Engineer: The site on this 3'-5' exonuclease from Acinetobacter baumannii is crowded with lysines and arginines, with acidic residues scattered among them. How does a nanobody grip a surface where burying a charge without a partner is so costly?

The target is: YEYDIPFAKRYLIDKGLIPAEGDEELTMLAFAIATLYHEGEEFGTGPILMISYADGSEARVITWKKIDLPYVDVVSTEKEMIKRFLRVVREKDPDVLITYNGDNFDFAYLKKRSEELGIKFTLGRDGSEPKIQRMGDRFAVEVKGRIHFDLY

The starting nanobody is: QVQLVESGGGLVQAGGSLRLSCAASGFTFDYDAMHWYRQAPGKEREWVAAISPGRGRGHYADSVKGRFTISRDNAKNTVYLQMNSLKPEDTAVYYCNVKDLGDSEDDEDYWGQGTQVTVSS

Structure prediction before any mutation:
């Protein structure tokens, strides 16, 4: 599962959200979740099957399903999958989190599943959970100390 | 077993400086972000600073930016908080923290015992 990190960086520069030139390199991490959720079902009741992520140097999948592929990290449970994802984010310390429709789906689903599993879903650099706010007919997600860039 | 031990707190006059240390053991220190929190009497514990793994980039709460500097010495498994231009508002117990490492059934963060910092006006 591949994310276009150079496109995301170019887009942010063109919109004036990050500088076009600087003496620092912004680190980026794209991620997505896979679920069996369909509209009309109770949100967040089914498990997350996989979490994929990419940072330009690697692209990997975390899952609790038995899949024997070189880019897949198999863990024992959904809880362990979410905890592994949190560790990946902490270790990589991205300045920018990139999603596709994460404002309306991925973060809310992850938060809901984390609540059901007893996990503190702390993605902020200050140890906070993502803030999900209604903005008319859409949502916006803030992760403290990072930029959330939704490609949707 | 994970242990975090803070030291370096004390009484200092406003405008003064202190350097806090946190000695860590029982985990692979180089691979984890480390945090400082503080708690003033009658207030909720608040985040102060974090340092990313490895060589480490510092991140700071707005209230301490430009005055506090977090650093790490991976050879000594130690995190530091250099606190300059201290204000009475910085008076608190300061705690070192590392987030849940995924090896405990309880899924709890690890905390030190805290070290008291008191800034007199």
């Amino acid at each position: 599962y591949e994310y276009d990190i150079p496109f995301a960086k170019r887009y942010l520069i063109d919109k004036g959200l990050i500088p076009a030139e600087g003496d620092e390199e912004l680190t980026m991490l794209a991620f997505a979740i896979a679920t069996l959720y369909h509209e009309g079902e109770e949100f967040g009741t089914g498990p997350i099957l996989m979490i994929s992520y990419a940072d330009g140097s690697e692209a990997r999948v975390i899952t609790w399903k038995k899949i024997d592929l070189p880019y897949v990290d198999v863990v024992s449970t959904e809880k362990e999958m979410i905890k592994r994802f949190l560790r990946v984010v902490r270790e990589k310390d991205p300045d920018v989190l990139i999603t596709y429709n994460g404002d309306n789906f991925d973060f809310a689903y992850l938060k809901k599943r984390s609540e059901e599993l007893g996990i503190k879903f702390t993605l902020g650099r200050d140890g906070s959970e993502p803030k999900i706010q209604r903005m008319g007919d859409r949502f916006a997600v803030e992760v403290k100390g990072r930029i959330h860039f939704d490609l949707y | 077993q994970v242990q975090l031990v803070e030291s370096g707190g004390g009484l200092v006059q406003a405008g003064g400086s202190l350097r806090l240390s946190c000695a860590a053991s029982g985990f692979t220190f180089d691979y984890d972000a480390m945090h400082w929190y503080r708690q003033a009497p009658g207030k909720e514990r608040e985040w102060v600073a974090a340092i990313s793994p490895g060589r480490g980039r510092g991140h700071y709460a707005d209230s301490v930016k430009g005055r506090f500097t977090i650093s790490r010495d991976n050879a000594k498994n130690t995190v530091y908080l250099q606190m300059n231009s201290l204000k009475p508002e910085d008076t608190a117990v300061y705690y070192c923290n590392v987030k849940d490492l995924g090896d405990s059934e309880d899924d709890e963060d690890y905390w030190g015992q805290g070290t008291q910092v008191t800034v007199s006006s």

Analyst: The model finds no reliable placement for that starting design. Every structure and outcome here is an in silico prediction, with binding judged from a modelled interface rather than measured. Numbering runs sequentially along each chain, without an antibody scheme, and each variant is compared with the incumbent, the best design so far.

Engineer: What does p.Asp32Gln/p.Lys99Trp do, in the binder's CDR1 and CDR3?

Analyst: Predicted binding is weaker, so the starting design stays. The changes remove an acid and a base and add a large ring, but neither design docks convincingly, leaving no contacts to explain the difference.

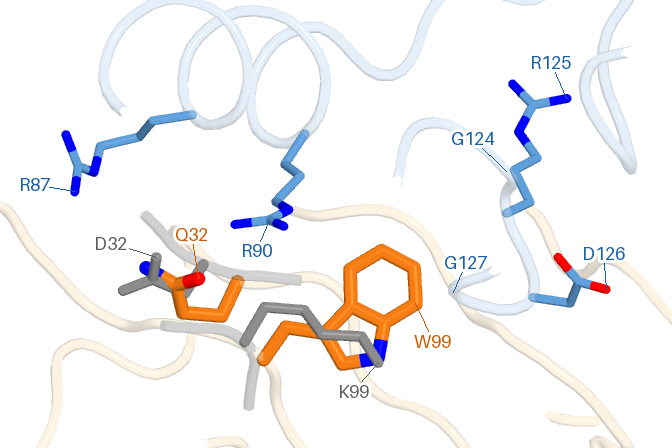
p.Asp32Gln/p.Lys99Trp near target Arg87, Arg90 and Arg125, with old side chains gray, new ones orange and target residues blue. The close-ups each come from a single predicted structure, whose polar contacts are dashed; the text goes by what most predictions agree on, which may be fewer bonds.

Engineer: And p.Asp107Tyr, in CDR3?

Analyst: The modelled interaction gets much stronger, and this becomes the incumbent. A credible pose appears, in which Tyr107 rests against target Gly118 and hydrogen-bonds through its own backbone to target Lys120. Glycine leaves room for a ring to approach, though these contacts alone may not explain why the whole binder settles.

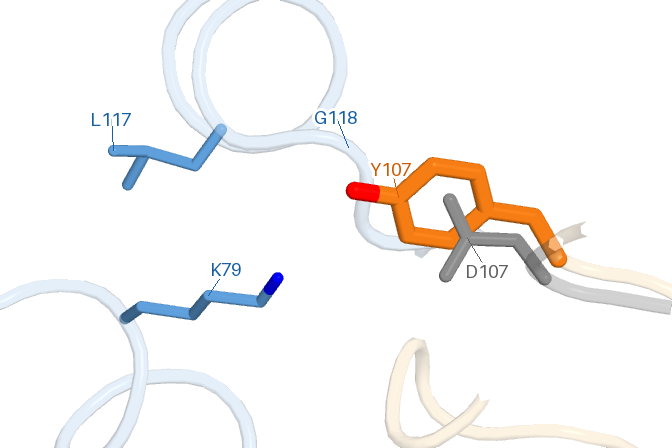
p.Asp107Tyr with target Lys79, Leu117 and Gly118.

Engineer: What about p.Ser52His/p.His59Glu in CDR2?

Analyst: That pair is predicted to destabilize the complex severely. In the incumbent, Ser52 lies against target Asp93, while His59 hydrogen-bonds to target Asp93 and Arg125. The variant has no dependable pose. Histidine could crowd position 52, or glutamate could repel Asp93; the effects cannot be separated.

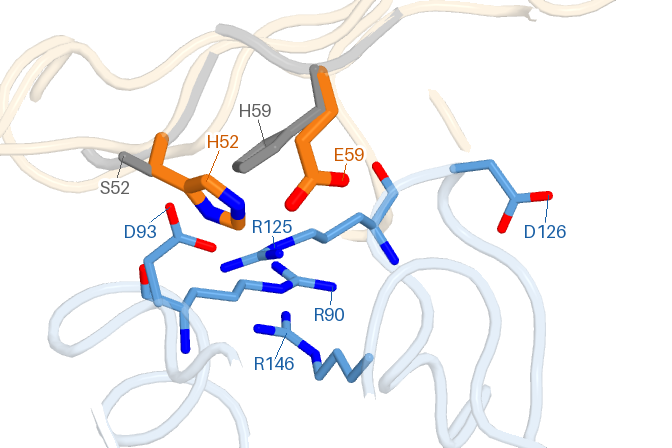
p.Ser52His/p.His59Glu with target Arg90, Asp93 and Arg125.

Engineer: How does p.Arg57Tyr/p.Asp103Val fare?

Analyst: It is expected to be a far weaker binder. Arg57 in CDR2 forms salt bridges with target Asp93 and Asp95, despite lying near the like charge of target Arg125, and Asp103 in CDR3 pairs with target Lys83. Neutral replacements cannot make those ion pairs, which plausibly explains why the docking becomes uncertain.

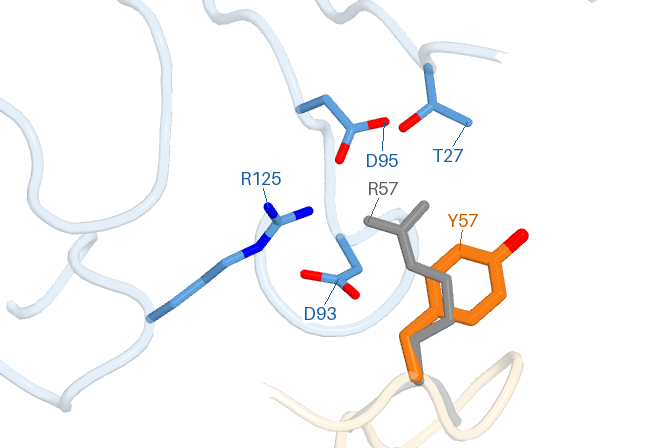
p.Arg57Tyr with target Asp93, Asp95 and Arg125.

Engineer: And p.Pro53Glu/p.Asp103Glu?

Analyst: Predicted binding is much weaker, with no reliable pose. Pro53 in CDR2 sits against target Arg90 and Glu91, so glutamate there gives up a rigid ring and puts an acid near another acid. Position 103 keeps its charge, making the proline's loss the likelier cause, though that is inference.

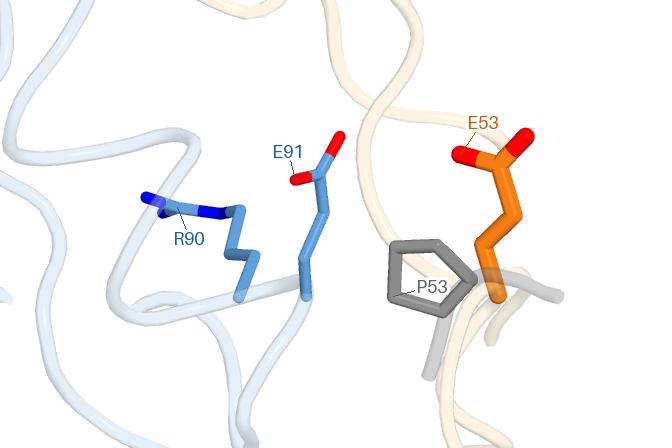
p.Pro53Glu with target Arg90 and Glu91.

Engineer: What happens with p.Tyr31Gly/p.Ser52Lys?

Analyst: The modelled interaction weakens sharply, and the placement is lost. Tyr31 in CDR1 only grazes target Glu91, although glycine may loosen its loop. Lysine at 52 might look suited to target Asp93, but it is much longer than serine and adds positive charge near binder Arg57. Either change could be responsible.

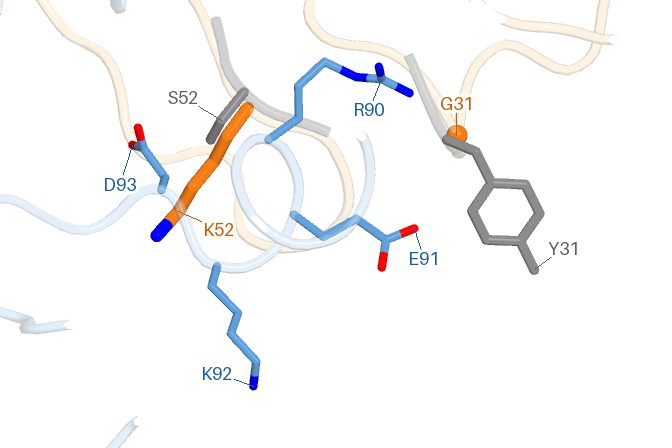
p.Tyr31Gly/p.Ser52Lys with target Arg90, Glu91 and Asp93.

Engineer: Consider p.His35Gln/p.Pro53Phe.

Analyst: This is predicted to destabilize the complex greatly, leaving no trustworthy pose. His35 in CDR1 lightly brushes the target loop from Arg125 to Gly127. Phenylalanine may be too bulky for Pro53's place against target Arg90 and Glu91, but neither proline replacement comes alone, so its importance remains a suspicion.

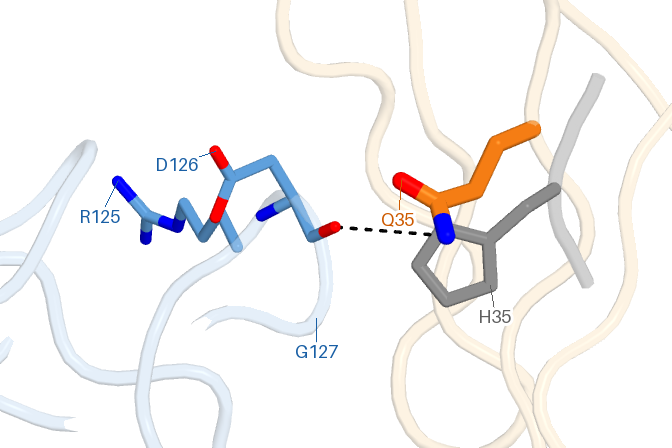
p.His35Gln with target Arg125, Asp126 and Gly127.

Engineer: What about p.His59Trp by itself?

Analyst: Predicted binding is far weaker, and here the position is isolated. Histidine can both donate and accept hydrogen bonds, which suits a place between target Asp93 and Arg125. Tryptophan is larger and lacks the accepting nitrogen, probably why the model can no longer seat the binder.

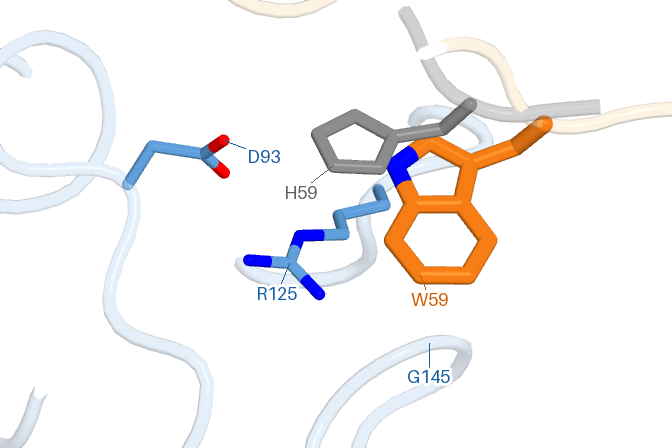
p.His59Trp with target Asp93, Arg125 and Gly145.

Engineer: And p.Lys99Tyr?

Analyst: Predicted binding is essentially unchanged, so the incumbent stays. Lys99 only skims target Arg90 and Gly127, whereas Tyr99 hydrogen-bonds through its backbone to Arg90. The binder shifts: its Asp32 gains a salt bridge to target Arg90, and its Ser52 and Glu105 gain hydrogen bonds to target Asp93 and Lys79. Its Asp103 loses target Lys83, however, and the exchanges appear to cancel.

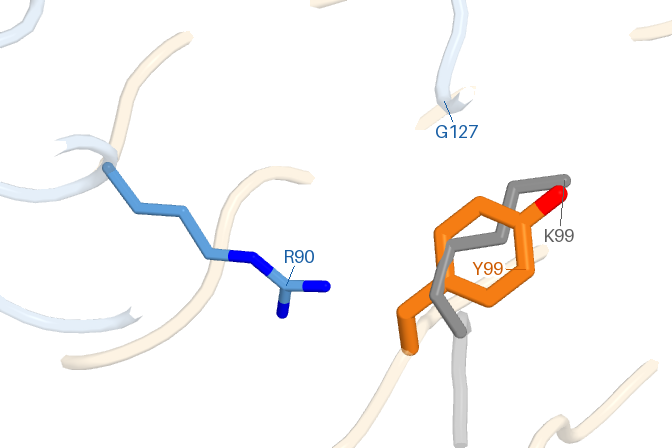
p.Lys99Tyr with target Arg90 and Gly127.

Engineer: What does p.Ala50Gln do in CDR2?

Analyst: The modelled interaction gets weaker. Alanine scarcely reaches target Arg125; glutamine leans on it and hydrogen-bonds to target Asp93. But the pose moves. Despite gains at binder Ser52, Asp100 and Tyr107, Pro53 leaves target Arg90, and Arg57 and His59 lose their bonds to Asp93. The longer side chain seems to displace better partners.

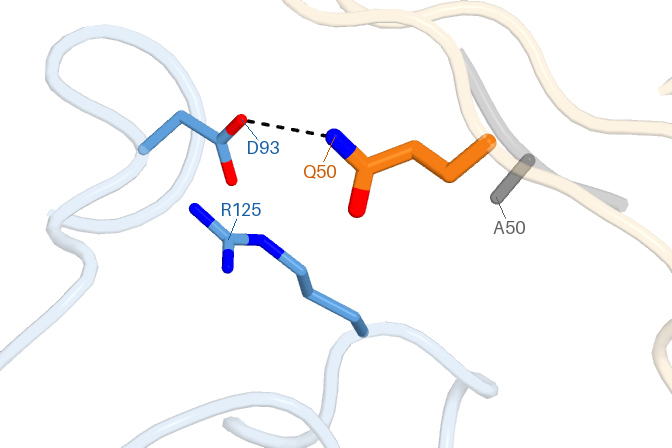
p.Ala50Gln with target Asp93 and Arg125.

Engineer: And p.Tyr107Phe?

Analyst: The modelled interaction holds about level, and Tyr107 stays. Phenylalanine lacks the hydroxyl and keeps no persistent contact with the target. The tyrosine's contacts with target Gly118 and Lys120 therefore look dispensable, and the earlier gain may owe more to how CDR3 is arranged.

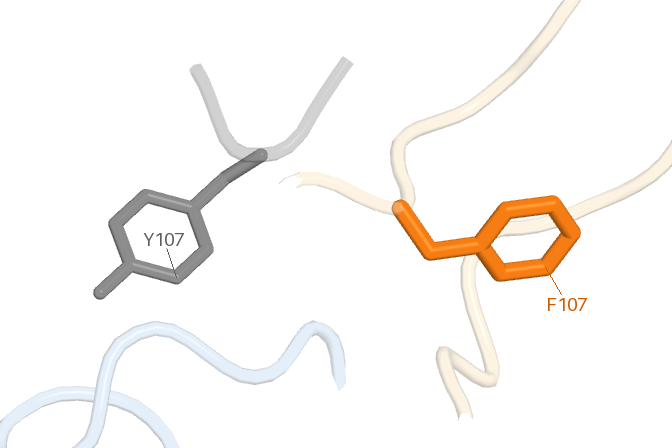
p.Tyr107Phe, with no target residue near enough to draw.

Engineer: How about p.Leu101Phe/p.Glu108Val, both in CDR3?

Analyst: Expect a much weaker binder, with no well-defined pose in the model. Leu101 nestles against target Leu86 and Arg90, a nonpolar contact amid the charges, and Glu108 just reaches target Lys120. A rigid ring may not fit the leucine's space, while valine removes a complementary charge. Either could matter.

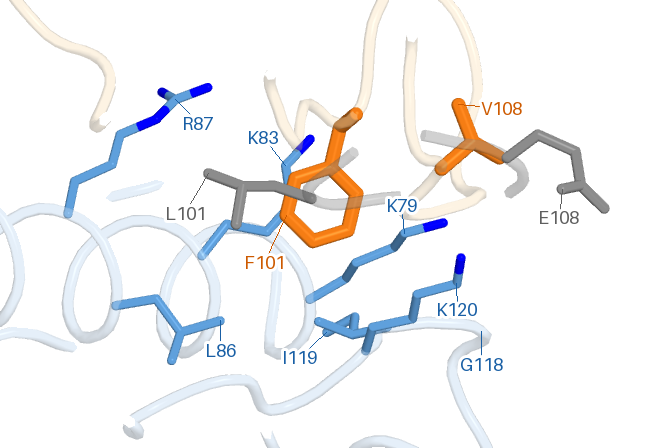
p.Leu101Phe/p.Glu108Val with target Leu86, Arg87 and Lys120.

Engineer: What comes of p.Ala33Glu/p.Asp106Pro?

Analyst: The pair is predicted to stabilize the complex and becomes the incumbent. Ala33 in CDR1 has no lasting contact, whereas Glu33 reaches target Arg90 and lies against it. Position 106 makes no stable contact either way, though proline may stiffen CDR3. Binder Trp47 and Tyr107 also gain packing on target Arg125 and Lys120, respectively. Neither change can take sole credit.

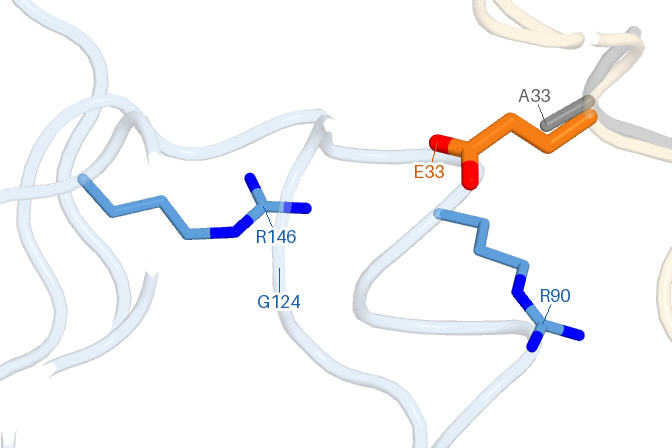
p.Ala33Glu with target Arg90, Gly124 and Arg146.

Engineer: And p.Asp103Glu/p.Tyr107Asp?

Analyst: Predicted binding is stronger, and both changes carry forward. Asp103 pairs with target Lys83; the longer Glu103 lies along target Glu80, Lys83 and Arg84 and forms a salt bridge with Arg84. Binder Asp100 takes over Lys83, and Leu101's backbone bonds to target Arg87. Asp107 trades the tyrosine's packing on target Lys120 for a hydrogen bond to its backbone. Both changes restore or repeat residues seen in designs with weaker predicted binding, so their value evidently depends on the surrounding sequence.

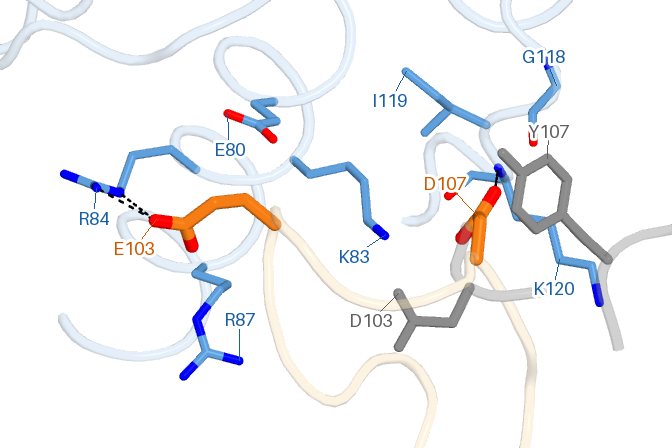
p.Asp103Glu/p.Tyr107Asp with target Glu80, Lys83, Arg84 and Lys120.

Engineer: What about p.Gly102Asp in CDR3?

Analyst: The modelled interaction gets weaker. Both residues hydrogen-bond through their backbone to target Lys83, so the contacts do not explain it. The added acid finds no salt bridge, and the loop may need glycine's flexibility.

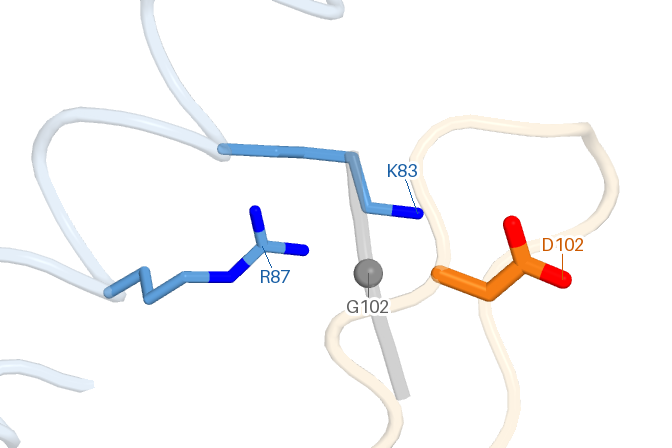
p.Gly102Asp with target Lys83 and Arg87.

Engineer: And p.Lys99Leu/p.Ser104Thr?

Analyst: That variant is expected to be a weaker binder. Leu99 makes firmer contact with target Gly127 than lysine does, but Thr104 loses serine's slight touch on target Glu80, and binder Glu103 also comes away from Glu80. The branched threonine may disturb the loop, though leucine could contribute too.

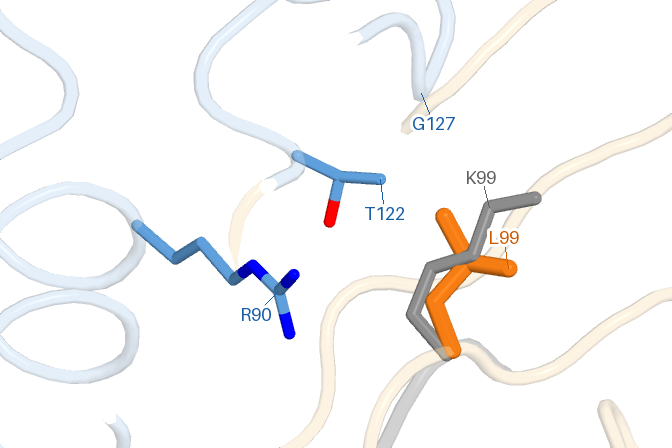
p.Lys99Leu with target Arg90, Thr122 and Gly127.

Engineer: What does p.Ala50Gln/p.Gly102Tyr give?

Analyst: It is predicted to destabilize the complex. Gln50 now hydrogen-bonds to the backbone of target Arg125, Tyr102 keeps the backbone bond to target Lys83, and binder Tyr31 gains contact with target Arg87. Binder Asp100, however, loses its salt bridge to Lys83. This fits the earlier signs that positions 50 and 102 prefer small residues.

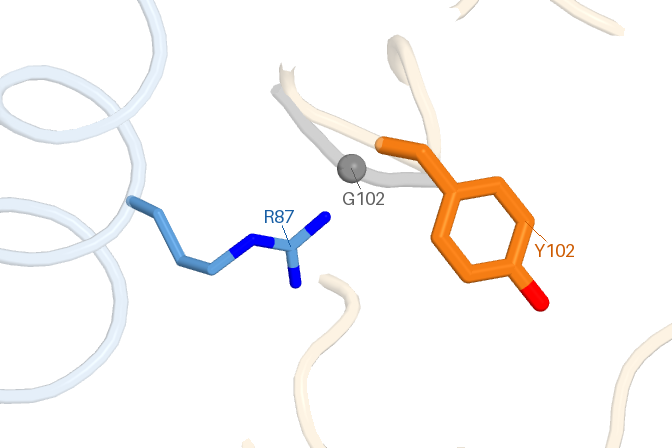
p.Gly102Tyr with target Arg87.

Engineer: Which design comes out best overall?

Analyst: The one carrying p.Ala33Glu/p.Asp103Glu/p.Asp106Pro, with position 107 back at its original aspartate. Its predicted binding is far stronger than the starting design's, and the model is confident in its interface.

Its sequence is: QVQLVESGGGLVQAGGSLRLSCAASGFTFDYDEMHWYRQAPGKEREWVAAISPGRGRGHYADSVKGRFTISRDNAKNTVYLQMNSLKPEDTAVYYCNVKDLGESEPDEDYWGQGTQVTVSS

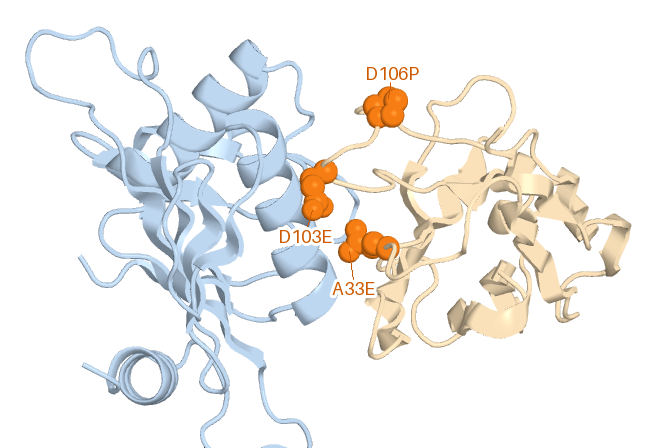
The whole final complex, with the target pale blue, the binder pale orange and side chains that differ from the start as orange spheres.

Engineer: So what does this target want from a binder?

Analyst: The predictions favor acids placed to meet its basic residues: binder Asp32 at target Arg87, Glu33 against Arg90, Asp100 at Lys83, Glu103 at Arg84 and Asp109 at Lys120. CDR3 adds backbone hydrogen bonds, from Leu101 to target Arg87 and from Gly102 and Glu105 to target Lys83. Position 107 is more accommodating, and its best residue depends on context.

The target's acidic loop residues call for different chemistry in CDR2: positive Arg57 for target Asp93 and Asp95, and His59 to link target Asp93 and Arg125. Compact Ser52 and Pro53 fit alongside, while framework Tyr37 and Trp47 engage the target's Arg125 and Asp126 loop.

The predictions argue against enlarging binder Ala50, His59 or Gly102 and, less certainly because the changes come in pairs, against replacing Ser52, Pro53, Arg57 or Leu101. They favor new contacts that leave the existing charge and hydrogen-bond network intact.